The binder covers a mixed surface on a ferredoxin from Pseudomonadota, where exposed tyrosines lie among acidic side chains and arginines. The binder is a helical miniprotein of 91 residues.

Target sequence: MAVLSEVKMQSNPPTLITDGAGVEALCQSCGVCCSTFRISFYWGETTAAEGGFVPVELTEQMNLYRSCMKGSSQSKPRCIALAGNLGESVTCTVYENRPSPCREYDVFDAQGELNPRCNQARAKHGFEPLNVRFVPKTTA

Starting binder: GLRKKAAKIKTKEDLAKFVDFIFKLAKSRVSGKIYRIAKIGMKRMKRMIRRNPRYFKVILRGAKKMPSNQDVFDFLVNEMVMQGLDQMRQN

In silico complex, binder last:
Amino acid sequence: MAVLSEVKMQSNPPTLITDGAGVEALCQSCGVCCSTFRISFYWGETTAAEGGFVPVELTEQMNLYRSCMKGSSQSKPRCIALAGNLGESVTCTVYENRPSPCREYDVFDAQGELNPRCNQARAKHGFEPLNVRFVPKTTA
Amino acid sequence: GLRKKAAKIKTKEDLAKFVDFIFKLAKSRVSGKIYRIAKIGMKRMKRMIRRNPRYFKVILRGAKKMPSNQDVFDFLVNEMVMQGLDQMRQN
Repeated sequence: MAVLSEVKMQSNPPTLITDGAGVEALCQSCGVCCSTFRISFYWGETTAAEGGFVPVELTEQMNLYRSCMKGSSQSKPRCIALAGNLGESVTCTVYENRPSPCREYDVFDAQGELNPRCNQARAKHGFEPLNVRFVPKTTA
Repeated sequence: GLRKKAAKIKTKEDLAKFVDFIFKLAKSRVSGKIYRIAKIGMKRMKRMIRRNPRYFKVILRGAKKMPSNQDVFDFLVNEMVMQGLDQMRQN
């Protein structure tokens, strides 16, 4: 296999993702982009604060204002809440109570293009790039 | 002051305007580098405030619980900077 796998924009047509269920299924087949970065947020999002929702026992406080998900702030990061096998099948064990960085991660931009961090993270983990595009059923 | 303004906030729009106000106040109080990062974070915060009801409520509660005007300012500016840094790392 050539080390110089030449950068190709797209040699095959992309797989079309048309709704939120499709995006969720895509991410459950991957997990890499959500497990590559330090996941930090205001500690008030944790259950240590009134109205917090991220289980505090899955976090560690980094400073006066910020907490992070355990496992996400180390040299080979993996969020403690990520279950399953990267690139195959994963779930977030706190999906409904995700901290804001995870909830606000846009997999596709407004133009339907995949967030480049997805394929950058996949490359770092030795996975092939995703060839996908989001095409909503109705544009208003 | 800032505490009294925070105490009166009830809606997402009010909080977004308050975040804008704090951002503008920061111009004379932080370095130009930090201010540019905070601008990115301010925009991200406003988007999250509008889209994420739980984030809105958590930030509002945080701002209302700060014991001084300076603490309100520091809380929101720190959140802007951290959101800005998080956004830059995604790109």

All structures and outcomes here are computed, and none has been measured. Residues belong to the binder unless identified as the target's.

## Trial 1: R47H/F75V

R47 in helix 3 forms a salt bridge with target D106, and F75 in helix 5 rests against target Y42 and Y65. What does R47H/F75V do?

Prediction: The rank is about the same, so the start remains the running best. H47 loses the bridge, while V75 still meets both tyrosines. New contacts from R44, I59 and D74 may compensate.

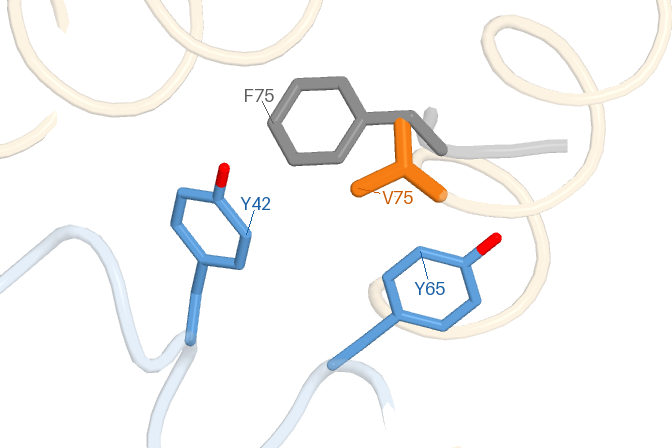
F75V beside target Y42 and Y65, with the old side chain gray, the new one orange and target residues blue. These views use one predicted model apiece and draw its polar contacts as dashes; some don't hold up in repeat predictions, and the text doesn't count them.

## Trial 2: N91R

N91, at the chain's end, grazes target R117. How does N91R fare?

Prediction: It ranks lower and is dropped. Contact stays marginal, though repulsion between the two arginines is a possible cause.

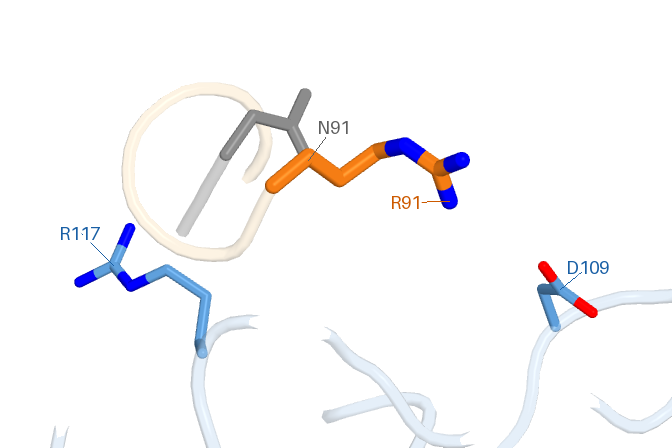
N91R near target D109 and R117.

## Trial 3: A63L/Q90E

A63 in helix 4 has no stable target contact, and Q90 in helix 5 lies against target Y105. What follows from A63L/Q90E?

Prediction: Computed binding goes up, and both changes carry forward. E90 forms a salt bridge with target R117, and D86 gains one with target R38. L63 stays off the interface, so charge pairing is the likelier cause, though neither change is isolated.

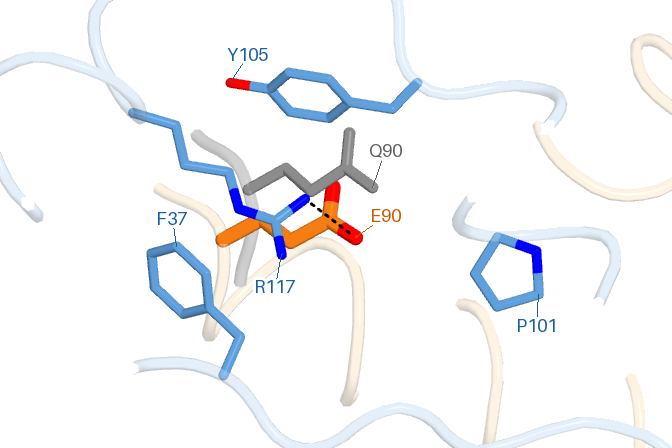
Q90E with target F37, Y105 and R117.

## Trial 4: D71S/D74E

D71 and D74 in helix 5 only brush target Y65. Does D71S/D74E matter?

Prediction: The variant is inferior by the score and is set aside. S71 loses touch and E74 remains marginal, which hardly explains the decline.

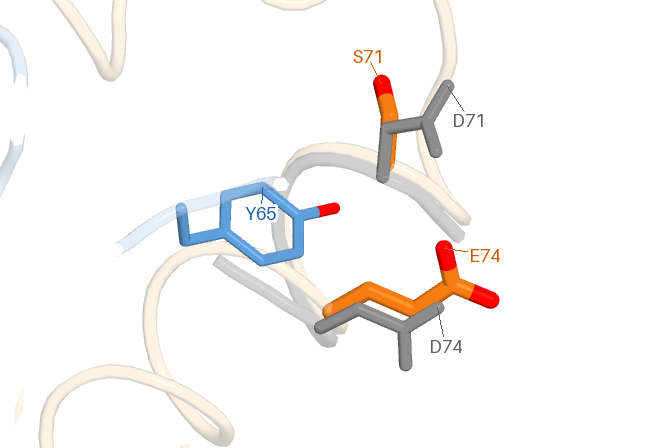
D71S/D74E near target Y65.

## Trial 5: M48Q/M82E

M48 in helix 3 touches target S100 and E104, while M82 in helix 5 leans on target R66. What comes of M48Q/M82E?

Prediction: The modelled interaction gets stronger, giving a new running best. Q48 stays against target E104 and E82 against target R66, although D86 loses its bridge to target R38. Polar side chains may suit these charged neighbours better than methionine does.

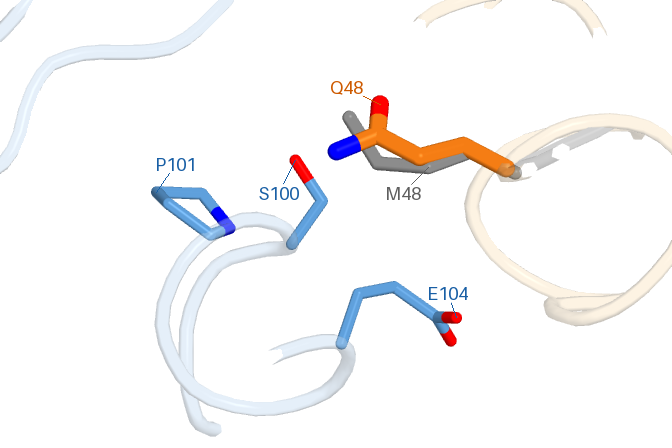
M48Q beside target S100, P101 and E104.

## Trial 6: F18L

F18 in helix 2 makes no lasting contact with the target. What does F18L do?

Prediction: Computed binding holds level, and the change is not kept. L18 also lies off the interface, which probably explains this.

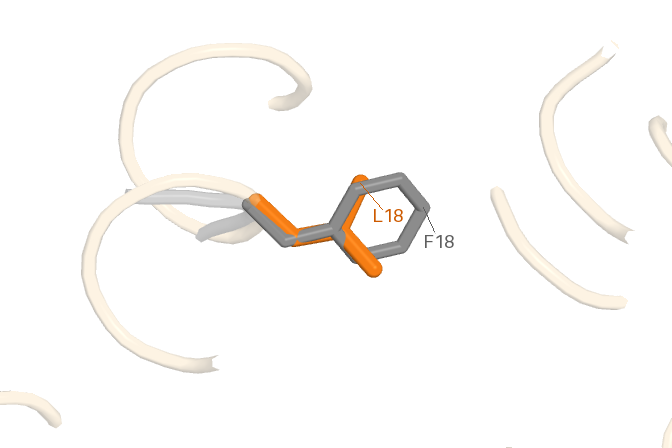
F18L, with no target residue close enough to draw.

## Trial 7: F75P/E79K

In helix 5, F75 meets target Y42 and Y65, and E79 forms a salt bridge with target R66. How does F75P/E79K rank?

Prediction: It ranks far worse than the running best, and the binder cannot be placed reliably. Proline may distort the helix, and lysine may repel target R66.

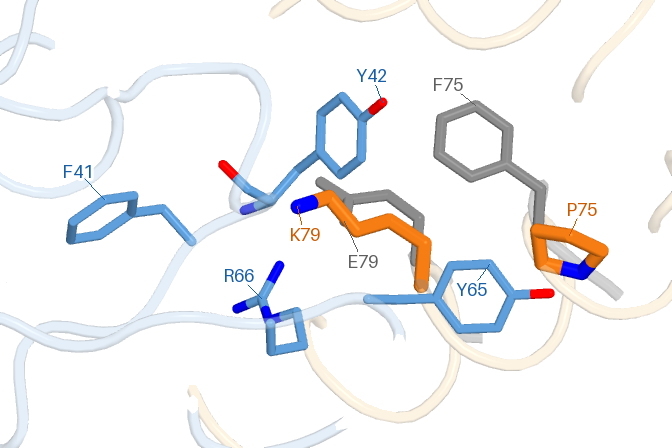
F75P/E79K laid onto the earlier design's pose, near target Y42, Y65 and R66.

## Trial 8: R54K/E79L

R54 in helix 4 touches target F53 and hydrogen-bonds to target N97 and the target's E96 backbone. E79 pairs with target R66. What happens with R54K/E79L?

Prediction: Computed binding goes down sharply, and the pair is discarded. K54 preserves the arginine's contacts, whereas L79 trades the salt bridge for contact with target Y42. The lost bridge is therefore the main suspect.

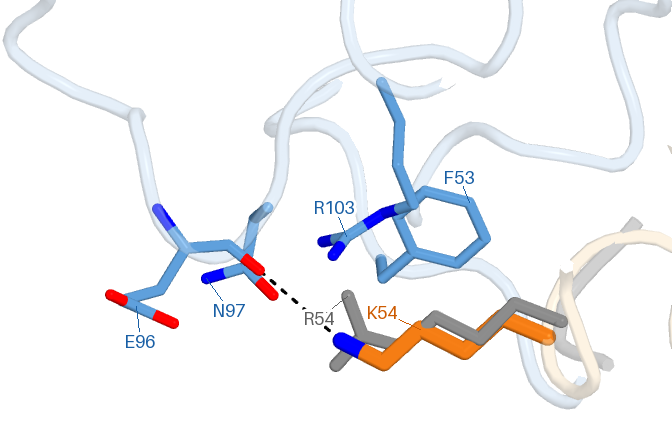
R54K among target F53, E96, N97 and R103.

## Trial 9: F75M/E79K

F75 sits against the two target tyrosines, and E79 bridges to target R66. What does F75M/E79K give?

Prediction: It ranks far below the running best, with no dependable binding arrangement. Methionine suits helices, so suspicion falls on the charge reversal shared with trial 7.

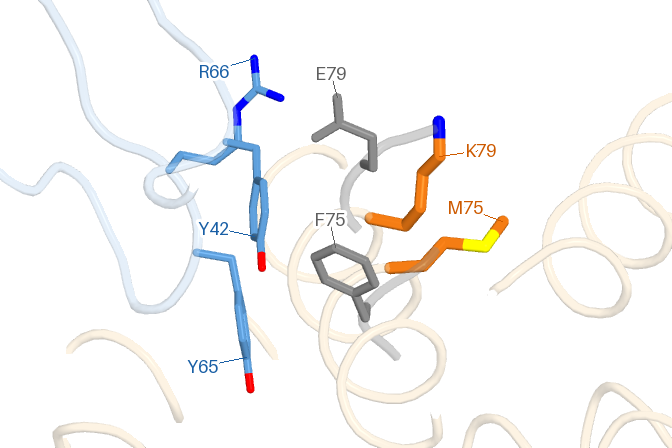
F75M/E79K with target Y42, Y65 and R66.

## Trial 10: R54I/E82W

R54 hydrogen-bonds to the target loop at E96 and N97, and E82 rests on target R66. How does R54I/E82W compare?

Prediction: The modelled interaction gets weaker, so neither change stays. W82 spreads across target R38, M62 and R66, but I54 retains only target F53. The lost hydrogen bonds may outweigh the added packing.

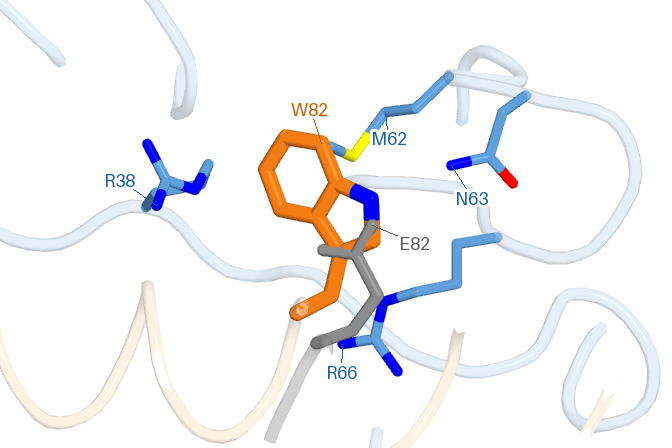
E82W against target R38, M62 and R66.

## Trial 11: R54E/R61L

R54 holds that same loop, while R61 in helix 4 hydrogen-bonds to the backbone of target E50. What is the effect of R54E/R61L?

Prediction: The variant ranks worse and is dropped. E54 keeps only target F53, and L61 skims target E50 and G51. Neither side chain can donate the former hydrogen bonds, a plausible cause.

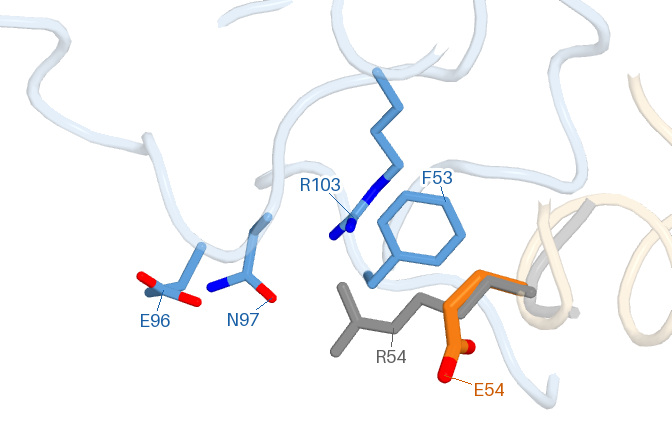
R54E near target F53, E96, N97 and R103.

## Trial 12: F75Y/N78W

F75 and its helix 5 neighbour N78 both touch target Y65. What results from F75Y/N78W?

Prediction: By the score it is far inferior to the running best, and its placement is uncertain. The larger side chains may crowd the target tyrosines, but there are no reliable contacts to confirm this.

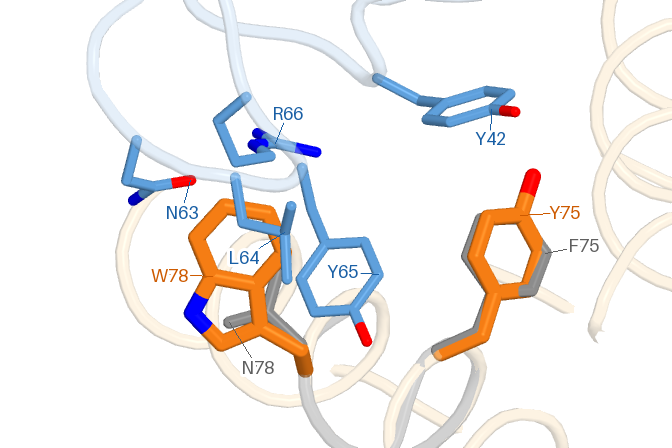
F75Y/N78W laid onto the earlier design's pose, near target Y42, N63 and Y65.

## Trial 13: N52D

N52, in the loop between helices 3 and 4, hydrogen-bonds to target E104. How does N52D fare?

Prediction: It ranks higher and becomes the running best. D52 forms a salt bridge with target R103, the likely source of the gain. R47 replaces R51 in pairing with target E104, Q48 hydrogen-bonds to target S100, and D86 regains target R38.

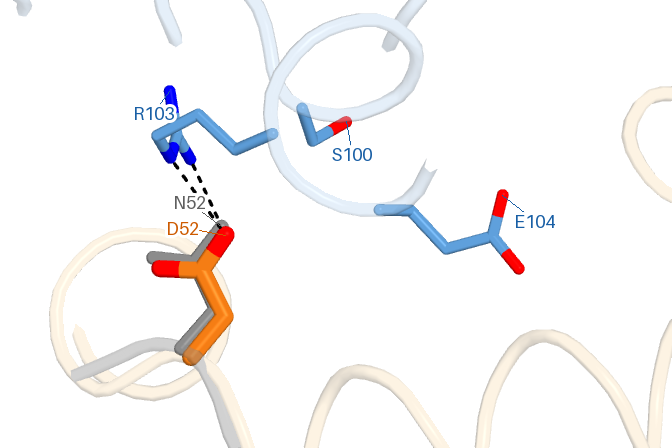
N52D beside target S100, R103 and E104.

## Trial 14: R61T/K65N

In helix 4, R61 hydrogen-bonds to target E50 and K65 pairs with its charge. Does R61T/K65N shift the rank?

Prediction: It hardly moves, and the running best stands. Both interactions disappear, suggesting that this edge of the interface contributes little.

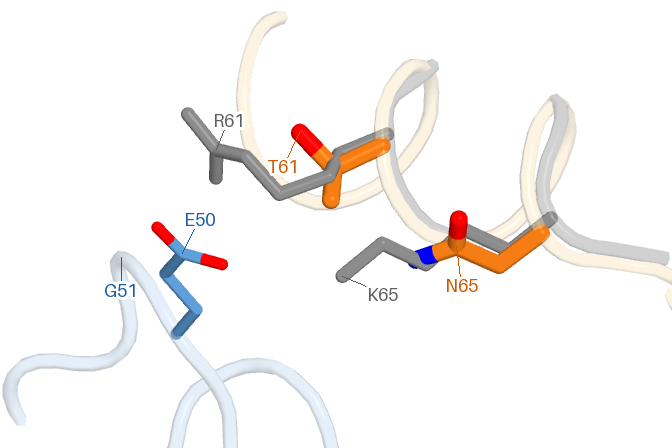
R61T/K65N near target E50 and G51.

## Trial 15: E79R/E90F

E79 pairs with target R66, while E90 touches target F37 and bridges to target R117. What does E79R/E90F do?

Prediction: Computed binding goes down, and the pair is rejected. R79 settles on target Y42 and Y65, while F75 and N78 lose the latter. F90 keeps both neighbours, with a backbone hydrogen bond replacing its bridge. Losing the acid at 79 again looks costly.

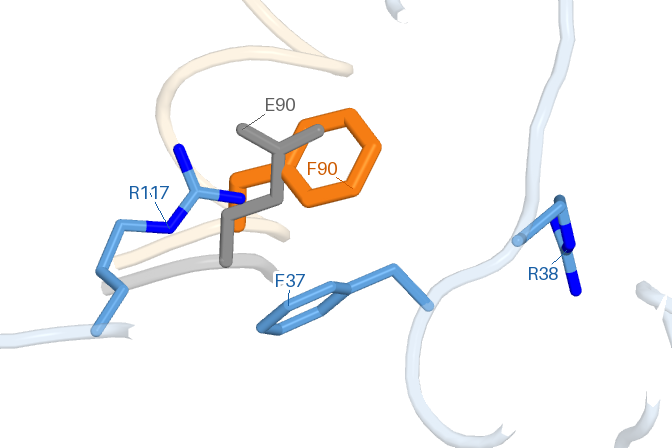
E90F with target F37, R38 and R117.

## Trial 16: R89W

R89 in helix 5 sits near the like charge of target R38. What follows from R89W?

Prediction: The modelled interaction is essentially unchanged, so R89 stays. W89 finds no stable partner, and any repulsion it relieves seems minor.

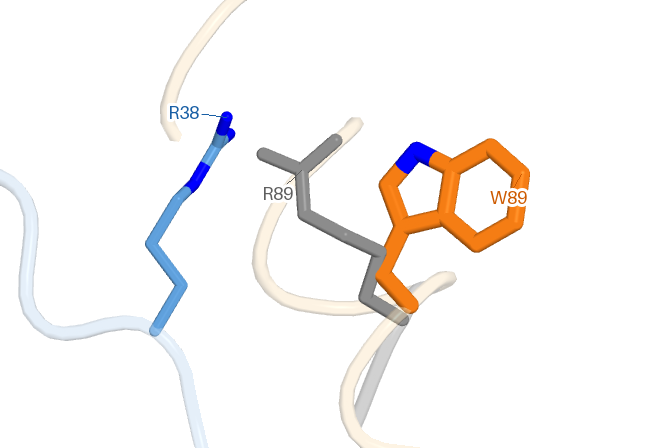
R89W near target R38.

## Trial 17: Y55R/F75L

Y55 in helix 4 rests on target S100, and F75 on target Y42 and Y65. How does Y55R/F75L compare?

Prediction: The modelled interaction gets much weaker, and the variant is discarded. L75 keeps both tyrosines, but R55 leaves target S100 and approaches target R66. Lost packing and repulsion at 55 are the likelier causes.

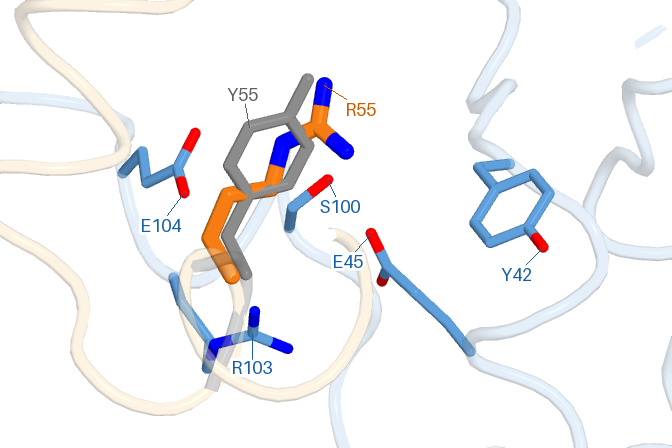
Y55R among target Y42, E45, S100 and R103.

## Trial 18: E90Y

E90 lies against target F37 and forms a salt bridge with target R117. What happens with E90Y?

Prediction: The two designs rank about equally, and E90 is retained. Y90 touches both residues without the bridge, so packing can apparently substitute for charge here.

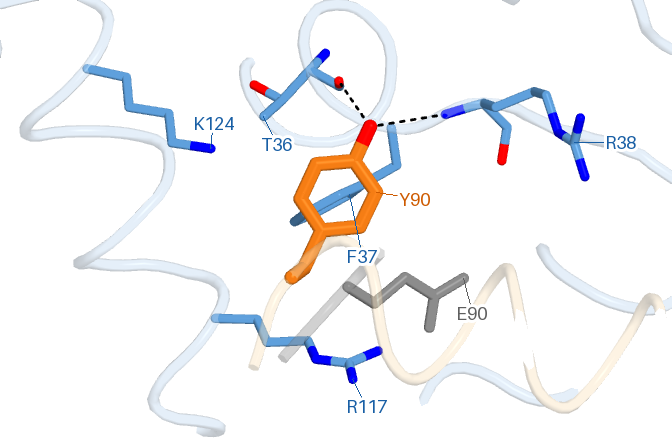
E90Y beside target F37, R38 and R117.

## Trial 19: E79P/R89K

E79 bridges to target R66, and R89 lies near target R38. Where does E79P/R89K rank?

Prediction: It ranks lower than the running best. P79 scarcely reaches target R66, D86 loses its own bridge to that arginine, and K89 has no steady partner. Since position 89 tolerates tryptophan, the proline is probably responsible.

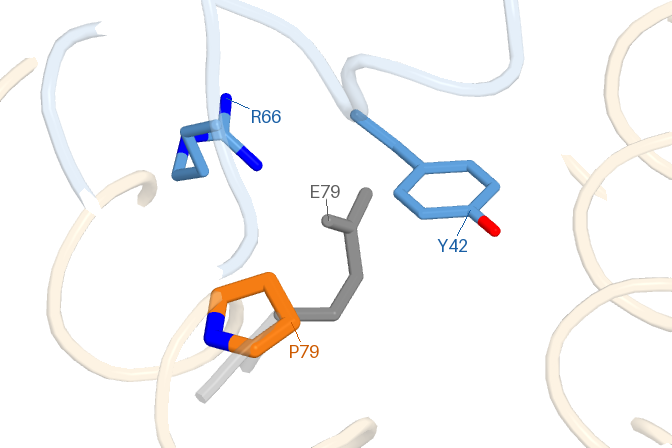
E79P near target Y42 and R66.

## What the target wants

The overall best is the design from trial 13, A63L/Q90E/M48Q/M82E/N52D, which ranks far higher than the start.

Final binder: GLRKKAAKIKTKEDLAKFVDFIFKLAKSRVSGKIYRIAKIGMKRMKRQIRRDPRYFKVILRGLKKMPSNQDVFDFLVNEMVEQGLDQMREN

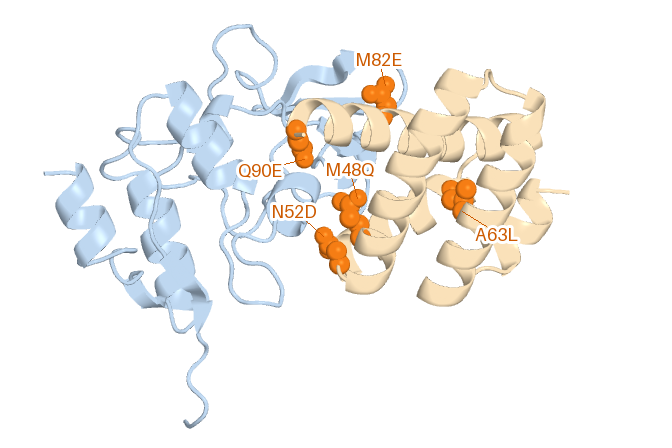
The final complex, with the target pale blue, the binder pale orange and side chains that differ from the start as orange spheres.

The predictions favor acids facing the target's arginines: D52 at target R103, and E79, E82 and D86 around target R66. N52D is the only gain isolated to a single change. Every replacement of E79 ranks lower, although each comes with a second change. Position 90, beside target R117, accepts glutamate or tyrosine.

Elsewhere, the favored design sets basic R47 and R51 and polar Q48 against the target's acidic patch at E104 and D106. It keeps a hydrogen-bond donor at 54 for target E96 and N97, and Y55 on target S100. Hydrophobic V58, I59 and F75 cover target Y42, and position 75 apparently need not be aromatic. Positions 18, 61, 65 and 89 appear more forgiving.

The predictions argue against removing the acid at 79 or the donor at 54, placing arginine at 55 or 91, enlarging 75 and 78 together, and putting proline in helix 5.